Biochemist: The target is the UPF0235 protein TMO_3099 from Tistrella, and the binder is a small helical protein. The site is awkward: a phenylalanine and an alanine offer a greasy patch, but acids and arginines crowd around it, and a loop adds glycine and proline. A binder has to bury the grease without setting like charges against each other.

Target: MSDDMTGMAAPAVEREGPANVSIFVKVQPKARKAAIEPARDDGHGRMRLQVKVTAAPEDGKANAAVERLVAEALGIARNRVRVVQGVTDRAKRLGIEGEGFADAEDIAARARGLGA

Starting binder: SELAEILARYRRILREVDEVAEEASNKEALEGIFLIYMRRFEELKERGSEEEMRMLLEMFEEFVRLYREIQAQ

Predicted structure:
Amino acid sequence: MSDDMTGMAAPAVEREGPANVSIFVKVQPKARKAAIEPARDDGHGRMRLQVKVTAAPEDGKANAAVERLVAEALGIARNRVRVVQGVTDRAKRLGIEGEGFADAEDIAARARGLGA
Amino acid sequence: SELAEILARYRRILREVDEVAEEASNKEALEGIFLIYMRRFEELKERGSEEEMRMLLEMFEEFVRLYREIQAQ
Repeated sequence: MSDDMTGMAAPAVEREGPANVSIFVKVQPKARKAAIEPARDDGHGRMRLQVKVTAAPEDGKANAAVERLVAEALGIARNRVRVVQGVTDRAKRLGIEGEGFADAEDIAARARGLGA
Repeated sequence: SELAEILARYRRILREVDEVAEEASNKEALEGIFLIYMRRFEELKERGSEEEMRMLLEMFEEFVRLYREIQAQ
């Protein structure tokens, strides 16, 4: 299956160096159910993965829930996913630690498939 | 198409890259070069040109091989 043309629906995923991956998300706190849904254009050309969490937005609760949900979806340890930008905004950048070039590429490939 | 084989070859190169970078005395500069190859591979993957991807991987493999030979001296 060629994924080149289907990348239009894929979330924005960037390599930040040898071992680091970024994924861009839009978070909805206080949702009825936790869910990862297809990426959407944020109005500025960036495809943001849509992430719903039941947690409240206050005191970092939504951020922790997002980190946990995304790590679970990627099959990696929770402490490898962190909100690195947009701490108080619904539009966030998640930083993901890989264990080297190969691991980070595997993570990035899986991240591009989230929300499908 | 043999895209799956190209991607598997790319994955194997990245494992070699990890080994080389761990042992390198000039790690930061070397990793910068590796990232240039990876960025170009991603560009070619978006275009769907399997022949260009294969050619780039050959260049990437040759670079890694030559670097290892120099380090062994």

What does the starting design do there?

Structural biologist: Two binder helices straddle the target's F101. From helix 1, L14 and V17 pack on it, the D18 side chain hydrogen-bonds to the backbone of F101 and A102, Y10 leans on E105, and R11 pairs with D106. From helix 2 come E31, F34, L35 and M38, all against F101. Binder E42 sits near target E105, and binder K45 near target R112, both like-charge encounters. Remember that nothing here is measured: the structures are modelled, and each effect we discuss rests on how a structure prediction model scores the interface.

Biochemist: Take L14F/F34L first, which swaps a leucine and a phenylalanine between the helices. L14 touches F101, A102 and E105; F34 packs on F101. What happens?

Structural biologist: The variant comes out behind in the prediction, so the starting design stays the best design so far. The model can't place the complex reliably, which leaves no new contacts to read. Perhaps the greasy side chains are matched to their places by size, so that trading them isn't neutral, but the pair doesn't say which mutation matters.

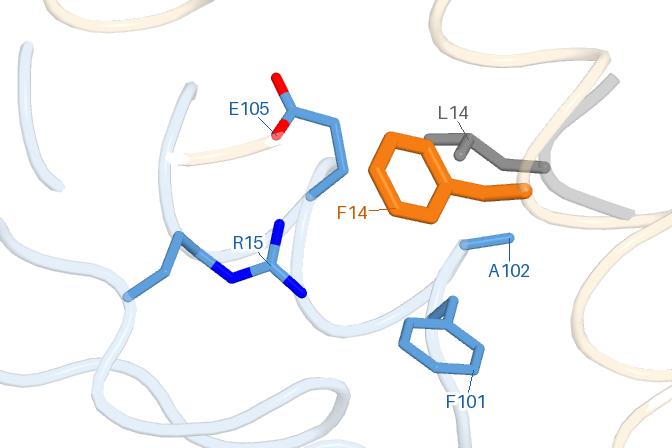
L14F in close-up, with the old side chain in gray, the new one in orange and target residues R15, F101, A102 and E105 in blue. Here and below, any dashes link polar atoms that lie close in one sampled model; the text follows the consensus of the predictions, so the two can differ.

Biochemist: And L14T/E46D? The same leucine becomes a small, more polar threonine, while E46, which only grazes the target's D4, becomes a shorter acid.

Structural biologist: Predicted affinity falls, and the best design so far is unchanged. Again the pose is too uncertain to interpret. Threonine offers less greasy surface to F101 and A102, a likely cost, though E46D changes alongside it.

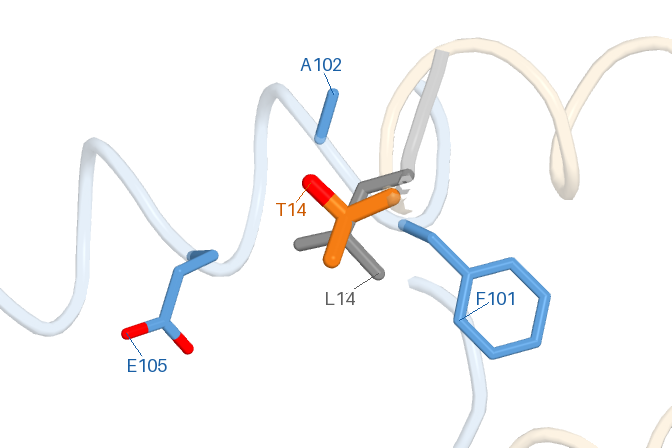
L14T laid onto the earlier design's pose, with target residues F101, A102 and E105.

Biochemist: Now E31K/E46M. E31 rests on P18 and F101, and E46 is still at the edge by D4. One acid becomes a base, the other a greasy methionine.

Structural biologist: This variant comes out ahead in the prediction and becomes the best design so far, so K31 and M46 are carried forward. The binder settles into a different pose, with K31 on F101 and M46 on the target's T6. Removing negative charge near an acidic surface probably helps, but the two mutations aren't separated.

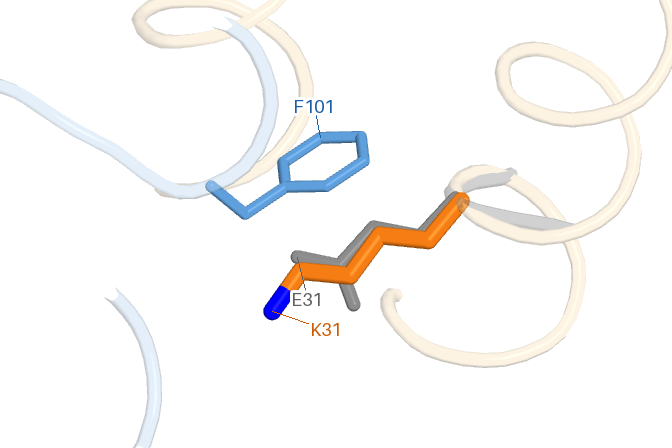
E31K with the old binder laid onto the new pose, and target residue F101.

Biochemist: In that new pose, consider Y10I/R11K. Y10 brushes D106, while R11 forms a salt bridge with D106 and also lies against the target's R110, a like charge.

Structural biologist: Predicted affinity falls by a large margin, and the mutations are dropped. No dependable pose emerges. Lysine keeps the positive charge of R11, so simple charge loss can't be the explanation; isoleucine does lose the aromatic ring and polar group of Y10. The two effects remain entangled.

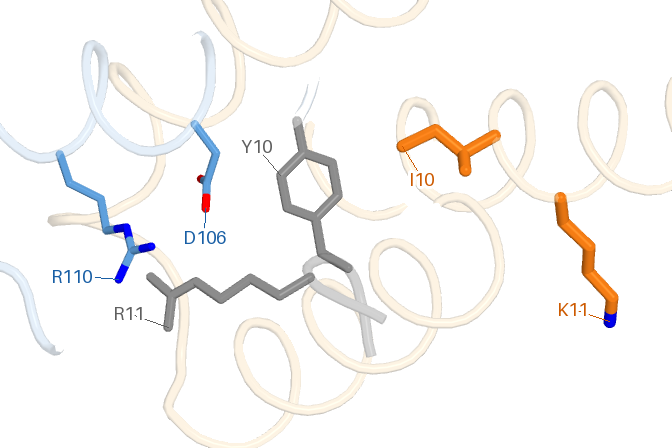
Y10I and R11K laid onto the earlier design's pose, with target residues D106 and R110.

Biochemist: What about K31E/E42K? K31 packs on F101. E42 packs on A109 with D106, another acid, nearby.

Structural biologist: It is expected to reduce affinity greatly, so K31 and E42 stay. The modelled placement is again unreliable. E42K ought to ease a repulsion on paper, whereas K31E puts negative charge back near the target's acids, which may be the costlier change. That remains a guess, since they were made together.

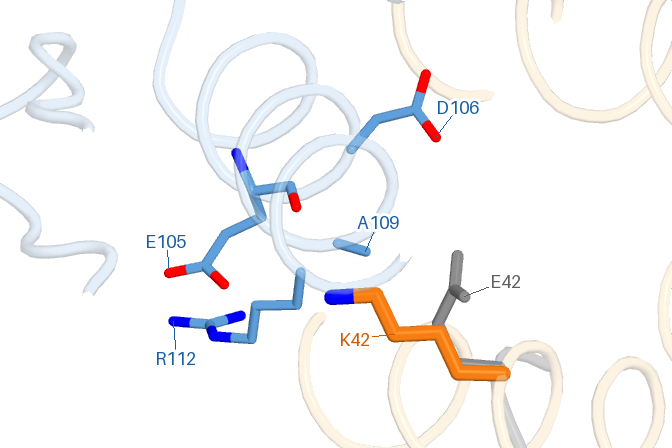
E42K laid onto the earlier design's pose, with target residues E105, D106, A109 and R112.

Biochemist: Try L14F by itself, then. In the current pose L14 packs on A102 and D106.

Structural biologist: The variant lands far behind in the prediction, and L14 is kept. There is no trustworthy pose, but here a single mutation carries the whole effect. The likely reason is size: a phenylalanine ring is bulkier than leucine and may not fit between the helix and the target.

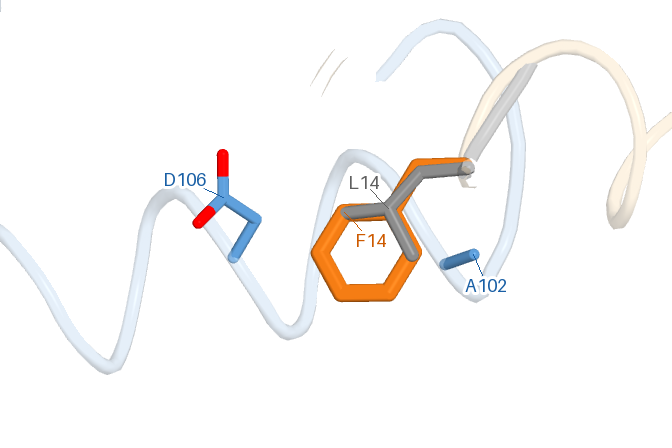
L14F laid onto the earlier design's pose, with target residues A102 and D106.

Biochemist: Going the other way in size, L14A/R47W. L14 has the same contacts, and R47 has no steady contact with the target.

Structural biologist: A steep drop in predicted affinity; the best design so far stands. The model gives no clear view of the complex. Alanine probably leaves too little greasy surface at position 14, though the large tryptophan at 47 could contribute too.

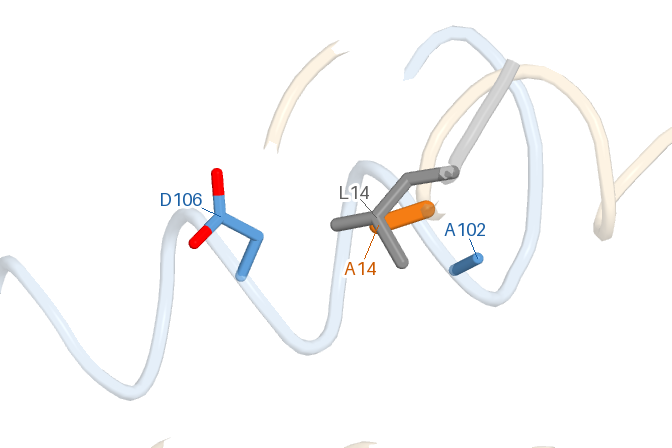
L14A laid onto the earlier design's pose, with target residues A102 and D106.

Biochemist: Next, L35R/M38A on helix 2. L35 packs on F101 and E105, M38 on A102 and E105. Might an arginine enjoy that acid?

Structural biologist: The prediction says otherwise: the variant comes out far behind, and both old residues stay. No pose is firm enough to show whether R35 meets E105. Both mutations remove greasy surface from the middle of the interface, and a possible charge pair apparently doesn't make up for it.

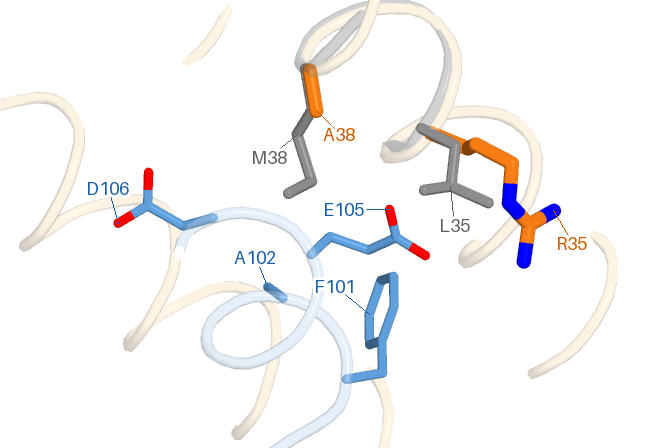
L35R and M38A laid onto the earlier design's pose, with target residues F101, A102, E105 and D106.

Biochemist: F34L alone? F34 packs on F101, and leucine is still greasy.

Structural biologist: Predicted affinity falls sharply, so F34 remains. The complex can't be placed with confidence. Because this mutation stands alone, the loss belongs to it, and it suggests that an aromatic ring against F101 is worth more here than greasiness in general.

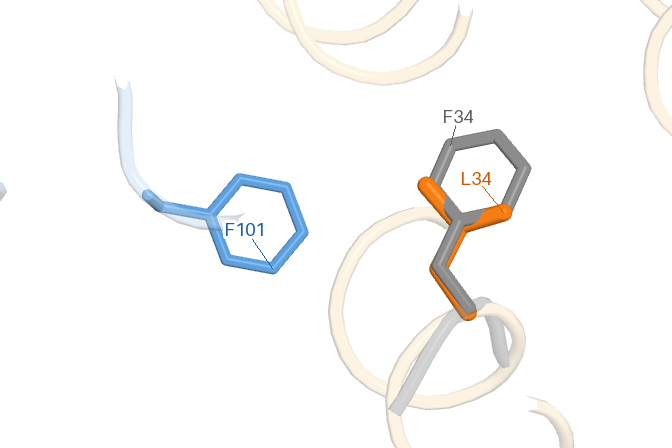
F34L laid onto the earlier design's pose, with target residue F101.

Biochemist: R11M/R47H next. R11 holds the salt bridge with D106 but crowds R110; R47 still touches nothing steadily.

Structural biologist: This one is a near tie with the best design so far, which is kept. The pose shifts: M11 packs on A102 and E105, Y10 gains E105, and L14 trades D106 for F101 and E105. V17 and D18 lose their contact with A102, and H47 finds no steady partner. The new packing may roughly offset the lost salt bridge.

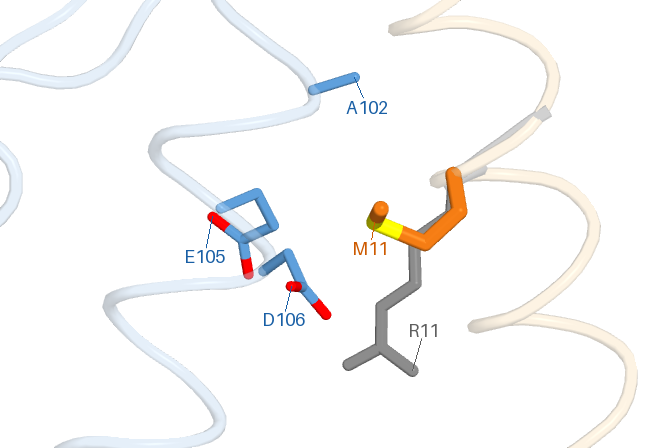
R11M with the old binder laid onto the new pose, and target residues A102, E105 and D106.

Biochemist: Then A21V, a small gain in bulk on helix 1, where A21 packs on F101.

Structural biologist: It comes out ahead in the prediction. V21 is carried forward with K31 and M46 as the best design so far. Oddly, V21 itself only skims F101, while M38 gains contact with that residue. The contacts don't really explain the improvement.

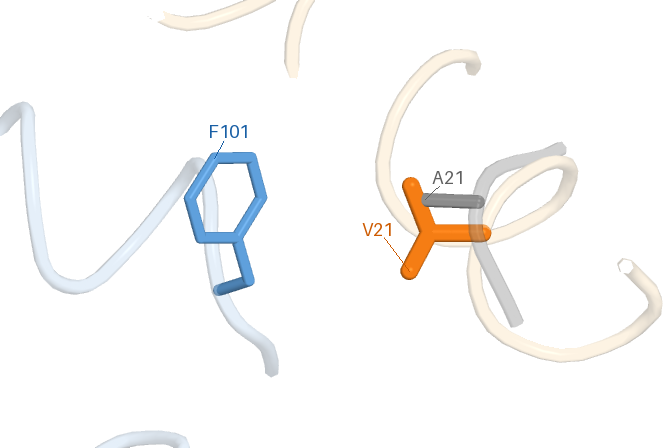
A21V in close-up, with target residue F101.

Biochemist: R39K/K45L, then. In the current model neither R39 nor K45 has a steady target contact.

Structural biologist: The variant is far behind in the prediction, and neither mutation is kept. The pose changes, with K39 grazing the target's R15 and L45 packing on R112. A greasy leucine against a charged arginine is a poor match, which may be part of it, but two mutations are in play.

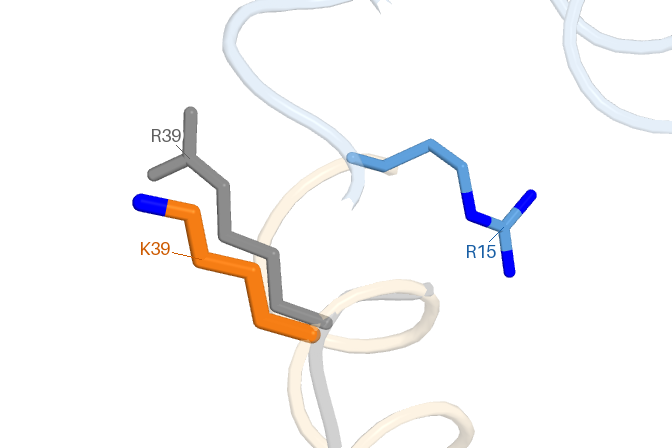
R39K with the old binder laid onto the new pose, and target residue R15.

Biochemist: And K31A/E43R? K31 packs on F101; E43 has no steady contact.

Structural biologist: Predicted affinity falls, so K31 stays. Yet A31 packs on both P18 and F101, L14 gains F101 and E105, and L35 gains G17. In the shifted pose R11 loses its salt bridge with D106 and its closeness to R110, and R43 touches nothing steadily. Losing positive charge at 31 may outweigh the added packing, though E43R clouds the comparison.

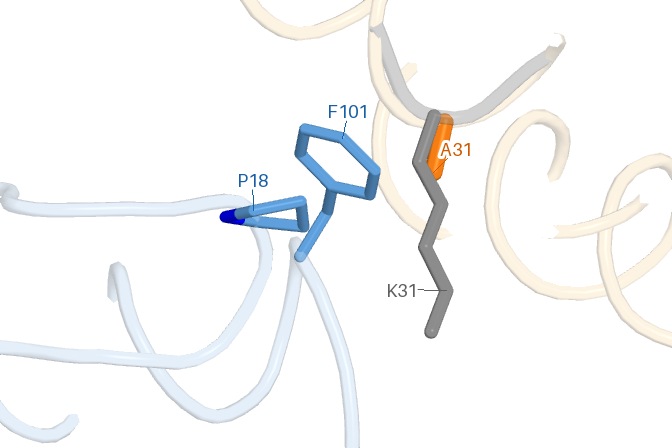
K31A with the old binder laid onto the new pose, and target residues P18 and F101.

Biochemist: L35F on its own puts a ring where L35 packs on F101 and E105.

Structural biologist: It trails the best design so far in the prediction, and L35 is retained. F35 keeps E105 but loses F101. A ring resting on an acid, without its greasy partner, is probably a poor exchange.

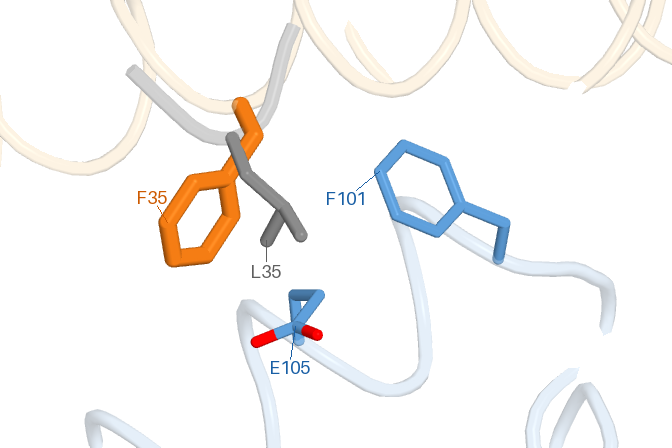
L35F in close-up, with target residues F101 and E105.

Biochemist: K45L alone? K45 still has no steady contact.

Structural biologist: Predicted affinity drops heavily, so K45 stays. With no reliable pose and no old contact to lose, the contacts can't account for it. Loss of a positive charge near the target's acids is one possibility.

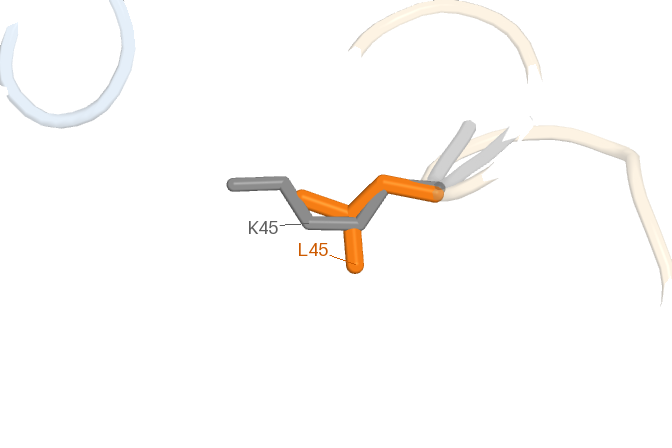
K45L laid onto the earlier design's pose, with no target residue close enough to be drawn.

Biochemist: Now L35F/M38V. L35 packs on F101 and E105; M38 packs on F101, A102 and E105.

Structural biologist: This variant is far ahead in the prediction and becomes the best design so far, with F35 and V38 carried forward. After a shift in pose, F35 packs on R15, E16, G17, P18 and F101, and V38 on R15 and F101. Y10 gains E105, L14 trades D106 for F101 and E105, and R11 moves off R110. The smaller valine may make room for the ring, but M38V isn't tested alone.

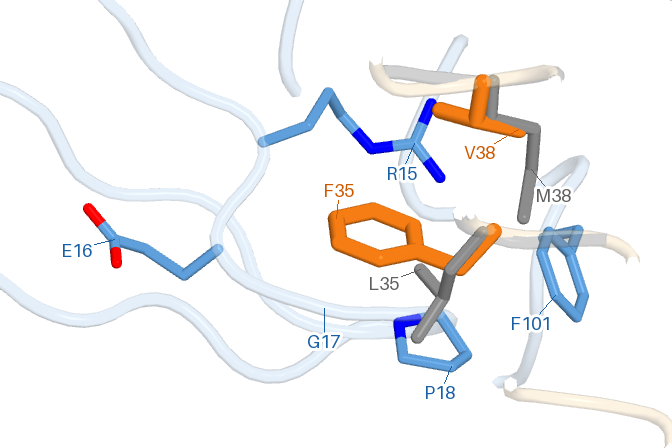
L35F and M38V with the old binder laid onto the new pose, and target residues R15, E16, G17, P18 and F101.

Biochemist: So which design is best overall, and what does it carry?

Structural biologist: That last variant, with E31K, E46M, A21V, L35F and M38V together. It is far ahead of the start in the prediction, and its modelled interface is confident.

Final binder: SELAEILARYRRILREVDEVVEEASNKEALKGIFFIYVRRFEELKMRGSEEEMRMLLEMFEEFVRLYREIQAQ

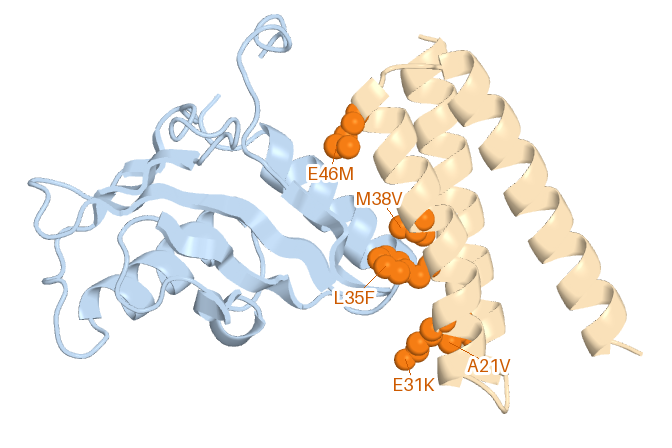
The whole final complex, with the target in pale blue, the binder in pale orange and the side chains that differ from the start as orange spheres.

Biochemist: What does this target want from a binder?

Structural biologist: The predictions favor grease around F101, fitted by size. Position 14 wants leucine: phenylalanine alone is costly, and the variants with threonine or alanine also fall behind. Position 34 wants an aromatic ring. Position 35 favors phenylalanine only alongside V38; with M38 it does worse than leucine, and arginine with M38A does badly. V17 and D18 hold F101 throughout and are never mutated, so they are best left alone.

Charge matters around that core. Lysine at 31 looks better than glutamate or alanine, though always with a second mutation present. K45 should stay: leucine there is costly even alone, and in the final model K45 pairs with target E105 while E42 pairs with R112. R11 pairs with D106, but methionine nearly matches it, so that salt bridge seems helpful rather than essential. What to avoid is bulk at 14, lost grease facing F101, and extra negative charge near E105 and D106. Whether any of these designs truly binds is still unknown.